Nanobody variants against the bacterial ribosomal silencing factor RsfS

Target, RsfS: MDSKERARRCAHYAMEKKGYNIRILEIGRLSDLADFLVFVSGNSDRQVQAIAEAVRLGLKRNEGTPPLAVEGMREGRWVLIDYGDVMVHVFQQPVRDFYDLEGMWSEAAEVPSSDRRENRGEKSAGRQ

Starting nanobody, numbered sequentially along the chain: EVQLVESGGGLVQPGGSLRLSCAASGFNFRGAAMSWVRQAPGKGLEWVATIFQFGNFKDYVDSVKGRFTISRDNAKKSLYLQMNSLRAEDTAVYYCAKIDLGTRDIDYRGQGTLVTVSS

Backbone model:
Amino acid sequence: MDSKERARRCAHYAMEKKGYNIRILEIGRLSDLADFLVFVSGNSDRQVQAIAEAVRLGLKRNEGTPPLAVEGMREGRWVLIDYGDVMVHVFQQPVRDFYDLEGMWSEAAEVPSSDRRENRGEKSAGRQ
Amino acid sequence: EVQLVESGGGLVQPGGSLRLSCAASGFNFRGAAMSWVRQAPGKGLEWVATIFQFGNFKDYVDSVKGRFTISRDNAKKSLYLQMNSLRAEDTAVYYCAKIDLGTRDIDYRGQGTLVTVSS
Repeated sequence: MDSKERARRCAHYAMEKKGYNIRILEIGRLSDLADFLVFVSGNSDRQVQAIAEAVRLGLKRNEGTPPLAVEGMREGRWVLIDYGDVMVHVFQQPVRDFYDLEGMWSEAAEVPSSDRRENRGEKSAGRQ
Repeated sequence: EVQLVESGGGLVQPGGSLRLSCAASGFNFRGAAMSWVRQAPGKGLEWVATIFQFGNFKDYVDSVKGRFTISRDNAKKSLYLQMNSLRAEDTAVYYCAKIDLGTRDIDYRGQGTLVTVSS
């Protein structure tokens, strides 16, 4: 499975636990840290933990791909799941707003996550 | 097991410079938020600087802003502190620390490296 597909799968599993504000950024040409970053929001420590666990189990179950590491799971404020080529960030929304990691990657290409239909986003694309 | 090994400390005159290094092993360095903390003789621990995994978020205690620069090399699993314009009050044992993303509490720290700023 290529890195873009793995990032899309991470987004898919996050949506199963009602993760929102999901973005996939392609950063491989901008940084050697990873090829893709996946950003997901949750409303509580429990939801952040559930989202992160759904991503972890989904990739393990379907691809046999365990993460290299998981950070922040205990507190559920900001969980990082590191797959090497893909890094998944699951935040409580206020924590995500405070750090604004996405702002540093303003030049990164965004990969569609298929959130458009589920978030009524098809009209937002027409409002430009 | 987590290991953090600091180096680069020593004796330097006021206004001088030193570069501290920290070699990390036993954890996912590239995914970790890292800090330098220091302990002056007879004092408690003082937070000096923090750097997040991307290197884009750097934060410093006010007393070192503009003089100290924290950096990391994820490929070498190394954390650095460039210290310029050193002052006598910078004299301390400097510790490399892995911090928890959510709480910013110290998860692990090394043995420290002594920096002495004296004329």

All structures and effects on binding described here were computed, and none was measured.

(1) The first candidate, G31A+D100G, came out ahead of the starting design in the prediction. In CDR1, binder G31 had grazed target E71, L80 and M87, and A31 made similarly light contact with target A69, E71, L80 and D82. In CDR3, binder D100 had just reached target E75, whereas G100 had no consistent partner. Removing a carboxylate near E75 may have relieved repulsion, or the added methyl group may have filled a small gap, but neither mutation was tested alone. Both were carried forward.

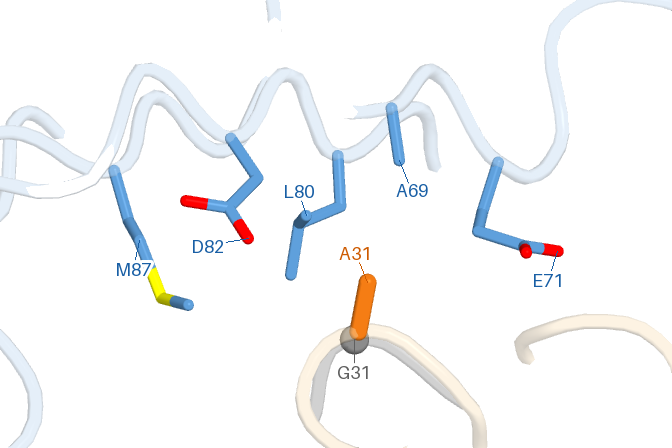
Binder G31A beside target A69, E71, L80, D82 and M87, with the old residue in gray, the new one in orange and target residues in blue. Throughout, dashed lines are the polar contacts of just the one model drawn; a bond that most other predictions lack is treated as absent in the text.

(2) With F54I+K98R, predicted affinity decreased sharply relative to the best design so far, and the pair was dropped. Binder F54 in CDR2 had rested on a hydrophobic patch of target I27, L33, L37, M87 and W105, while binder K98 in CDR3 had formed a salt bridge with target E71. The candidate could not be placed reliably on the target, so its contacts were unknown. Isoleucine lacks the broad aromatic ring, and arginine carries its charge on a bulkier group than lysine; either difference could have mattered.

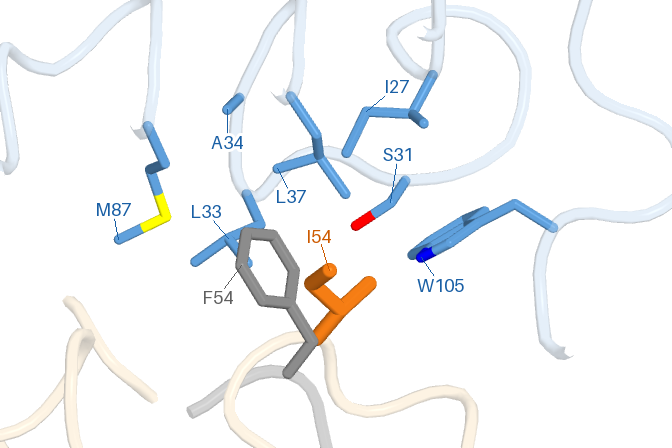
Binder F54I with target residues including I27, L33, L37, M87 and W105.

(3) F54Y increased predicted affinity and was kept. The tyrosine ring stayed against target L33, L37, M87 and W105, lost contact with I27, and both touched and hydrogen-bonded to target H89. Tyrosine probably suited this site because its ring covered the nonpolar surface while its hydroxyl offered the histidine a polar partner.

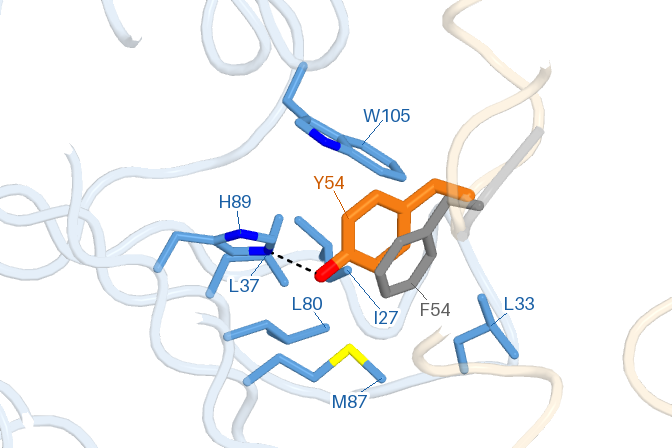
Binder F54Y with target residues including L33, L37, M87, H89 and W105.

(4) The K98S+L101I candidate came out far behind in the prediction and was set aside. No dependable model of the complex emerged. Serine is too short and lacks the charge to replace the salt bridge from binder K98 to target E71. Binder L101 in CDR3 had lain against target E71 and W78, where isoleucine, which branches nearer the backbone, might fit less well. The two effects could not be separated.

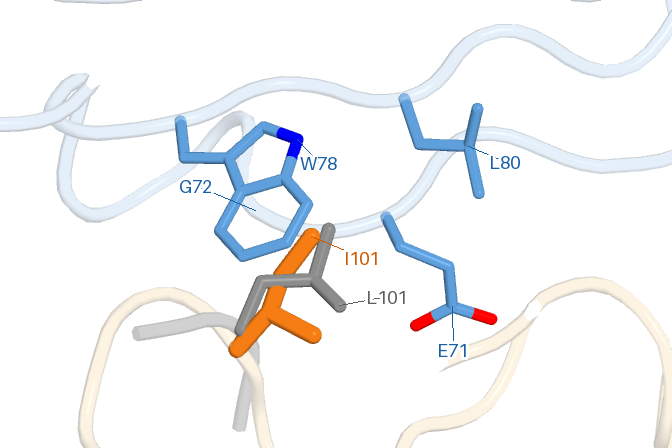
Binder L101I with target E71, G72, W78 and L80.

(5) Predicted affinity decreased with N28T, so asparagine was retained. Binder N28 in CDR1 had contacted target A69 and hydrogen-bonded to target D82. Threonine preserved the A69 contact but not the hydrogen bond, suggesting that its shorter side chain could not reach the carboxylate and that the loss mattered in this background.

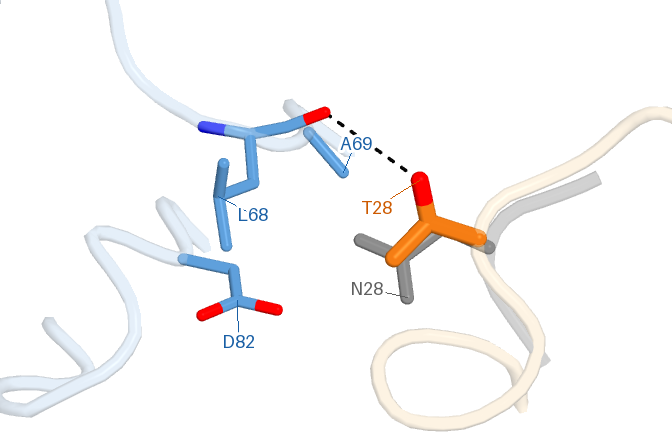
Binder N28T with target L68, A69 and D82.

(6) G100I came out ahead in the prediction and joined A31 and Y54 in the best design so far. Glycine had made no lasting contact, whereas isoleucine settled against target E75. The nonpolar side chain plausibly used the aliphatic part of the glutamate without the charge conflict of the original aspartate, and it may also have made CDR3 less flexible.

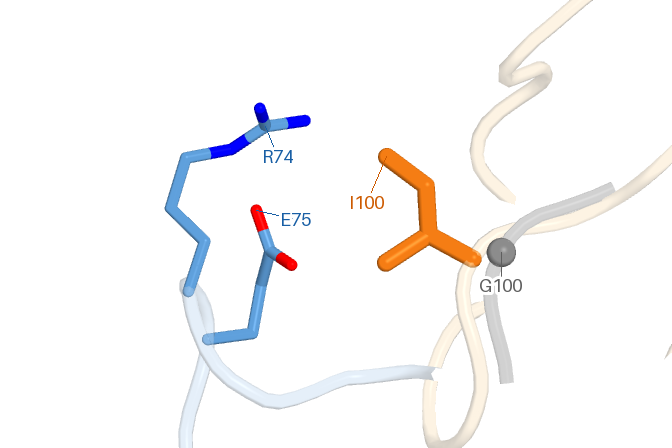
Binder G100I with target R74 and E75.

(7) T103I brought a large decrease in predicted affinity and was not adopted. Binder T103 in CDR3 had only brushed target R77 and Y99. Isoleucine pressed more closely against R77, and binder R30 gained a contact with target L33. These contacts did not explain the loss, although the threonine hydroxyl might have helped to shape or solvate the loop.

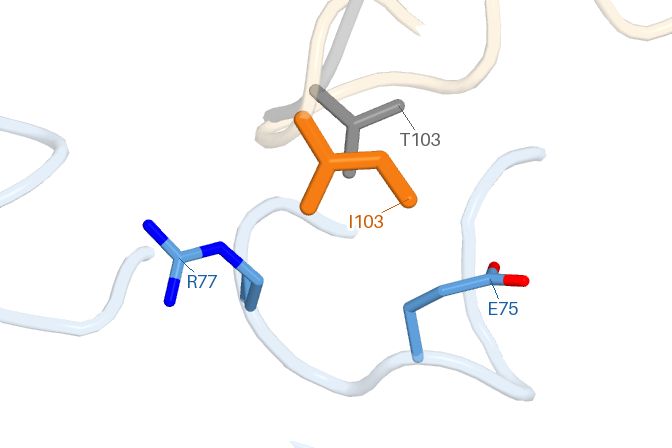
Binder T103I with target E75 and R77.

(8) For N28T+I100K, predicted affinity was essentially unchanged, and the best design so far stayed in place. Binder T28 again touched target A69 without bonding to D82, and binder K100 lay against target E75 as isoleucine had. Because N28T alone had fallen behind, lysine may have offset its cost through a favorable charge near the glutamate. No salt bridge appeared there, however, and the earlier test had glycine at position 100, so compensation remained uncertain.

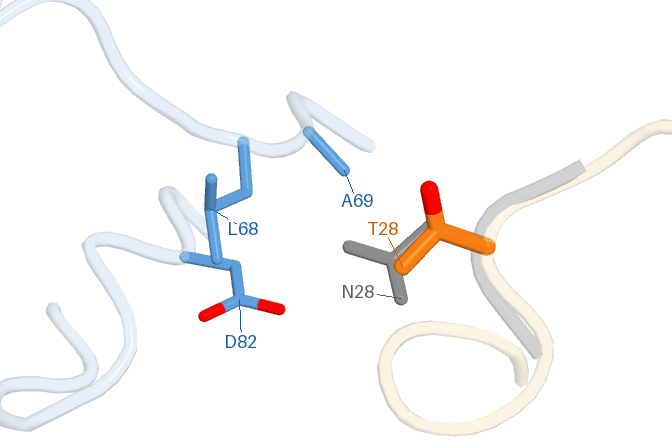
Binder N28T shown against target L68, A69 and D82.

(9) Y54I+D107E came out behind in the prediction, and neither mutation was retained. Binder I54 still touched target L33 and W105 and reached target L101 and M104, but it lost L37, M87 and H89, including the hydrogen bond. In CDR3, binder E107 remained near the similarly charged target E71, as D107 had been. The contacts pointed to the missing tyrosine as the likelier cause, though a contribution from the longer acid could not be excluded.

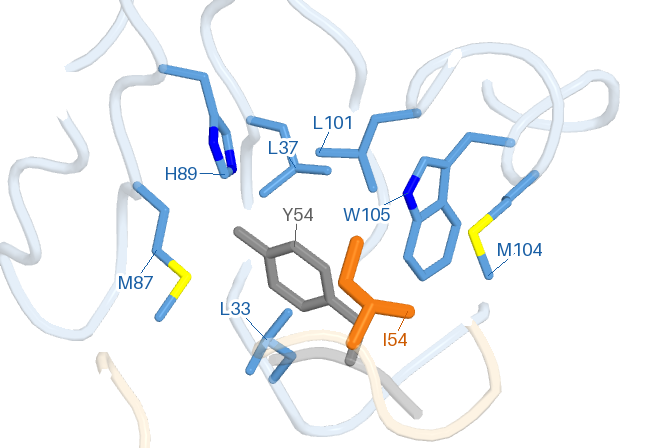
Binder Y54I with target L33, L37, M87, H89, L101, M104 and W105.

(10) Combining R30L+K98G decreased predicted affinity steeply, and the candidate was discarded. Its position on the target was uncertain. Binder R30 in CDR1 had formed a salt bridge with target D82 and hydrogen bonds to the backbone of target L33 and G84, none of which a leucine side chain can make. Glycine likewise could not replace the pairing of binder K98 with target E71. Either loss, or both, could have been responsible.

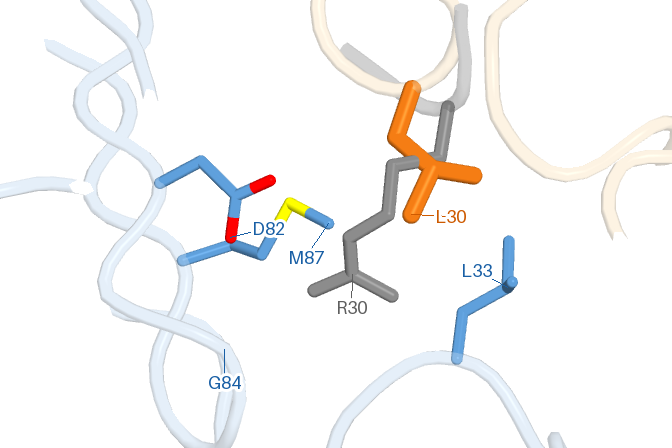
Binder R30L, superimposed on the earlier design's pose, with target L33, D82, G84 and M87.

(11) I100P left the candidate far behind in the prediction, so isoleucine stayed. Proline still contacted target E75, and binder L101 gained a contact with target L80, so the contacts offered no explanation. Proline restricts the backbone and removes an amide hydrogen, which may have strained CDR3.

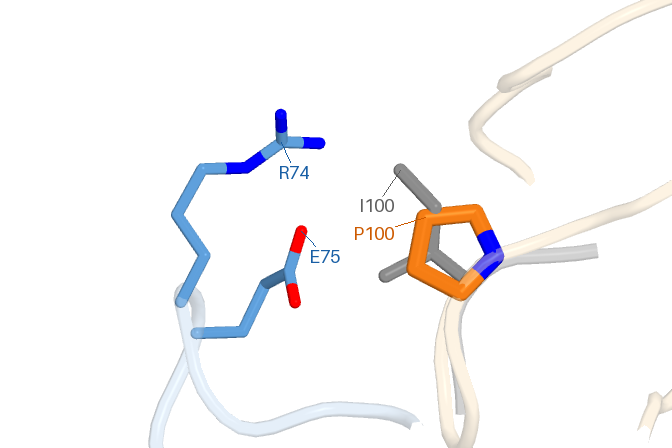
Binder I100P with target R74 and E75.

(12) F52Y came out about level with the best design so far in the prediction and was not carried forward. In CDR2, binder Y52 kept the phenylalanine's contacts with target W78 and Y99 but lost target L101, which binder Y54 picked up along with target M104. The ring appeared to do the work at this position, since the added hydroxyl found no hydrogen-bond partner on the target.

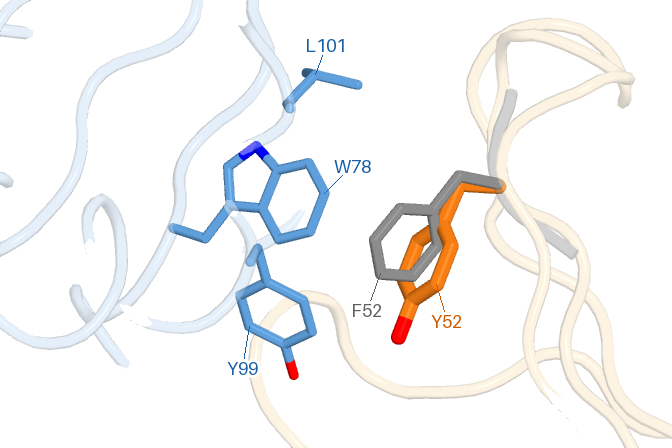
Binder F52Y with target W78, Y99 and L101.

(13) Predicted affinity decreased greatly with the binder mutation L101W, which was rejected. Leucine had fitted against target E71 and W78, whereas the tryptophan candidate had no trustworthy binding geometry. The indole was probably too large for the space, although no specific clash could be established.

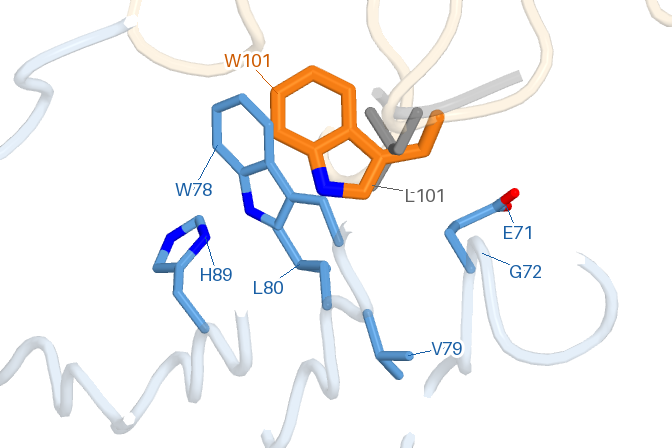
Binder L101W with target E71, G72, W78, V79, L80 and H89.

(14) The A31H+L101P candidate fell far behind in the prediction and was abandoned. The complex was too uncertain to assign contacts. Histidine may have crowded the space that binder A31 occupied near target A69, E71, L80 and D82. Proline may instead have distorted CDR3 and forfeited the leucine's fit against target E71 and W78. Neither mutation could be blamed individually.

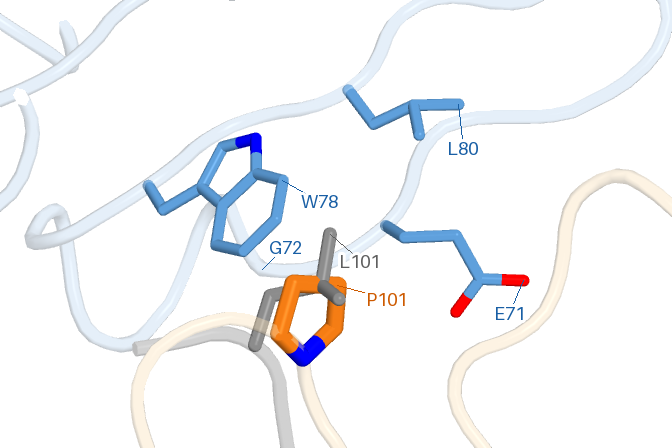
Binder L101P with target E71, G72, W78 and L80.

(15) N56D decreased predicted affinity and was not kept. Binder N56 in CDR2 had rested against target M104 and W105, while aspartate reached only M104; elsewhere, binder R30 gained a contact with target L33. The two side chains are similar in size, so the likely cost was placing a negative charge against a nonpolar surface.

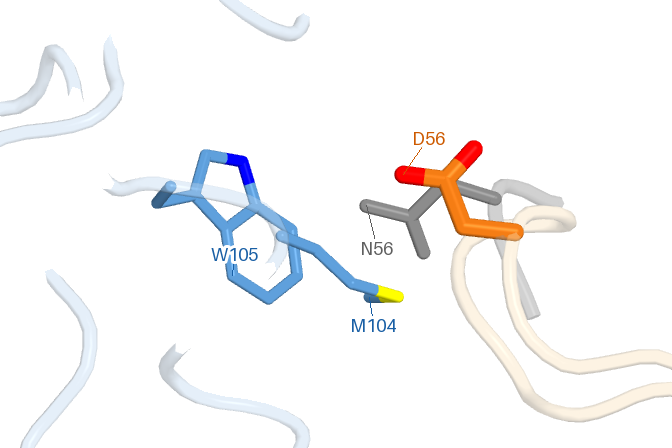
Binder N56D with target M104 and W105.

The best design overall was candidate 6, which differed from the start by G31A+F54Y+D100I. It came out far ahead of the starting design in the prediction, and its interface was modelled with confidence.

Final nanobody: EVQLVESGGGLVQPGGSLRLSCAASGFNFRAAAMSWVRQAPGKGLEWVATIFQYGNFKDYVDSVKGRFTISRDNAKKSLYLQMNSLRAEDTAVYYCAKIILGTRDIDYRGQGTLVTVSS

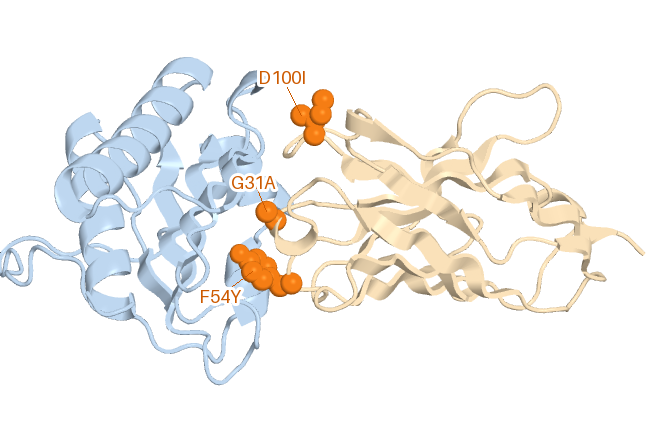
The final complex, with RsfS in pale blue, the nanobody in pale orange and the side chains that differ from the start as orange spheres.

Against RsfS, the predictions favored an aromatic CDR2 covering the target's hydrophobic surface. Binder position 54 did best as tyrosine, which lay on target L33, L37, M87 and W105 and hydrogen-bonded to H89. Binder position 52 accepted phenylalanine or tyrosine against target W78 and Y99, and position 56 preferred a neutral amide to an acid. Polar anchors came from binder N28 and R30 at target D82 and from binder K98 at target E71, although R30 and K98 were only ever changed alongside other residues.

In CDR3, the predictions favored isoleucine at binder position 100 against target E75, with lysine a possible alternative, together with leucine at 101 and threonine at 103. The small alanine at binder position 31 in CDR1 was compatible, but its own contribution was not isolated. The clearest binder changes to avoid were proline at 100, tryptophan at 101 and isoleucine at 103. Every candidate that replaced K98 or removed the aromatic ring at 54 also had lower predicted affinity.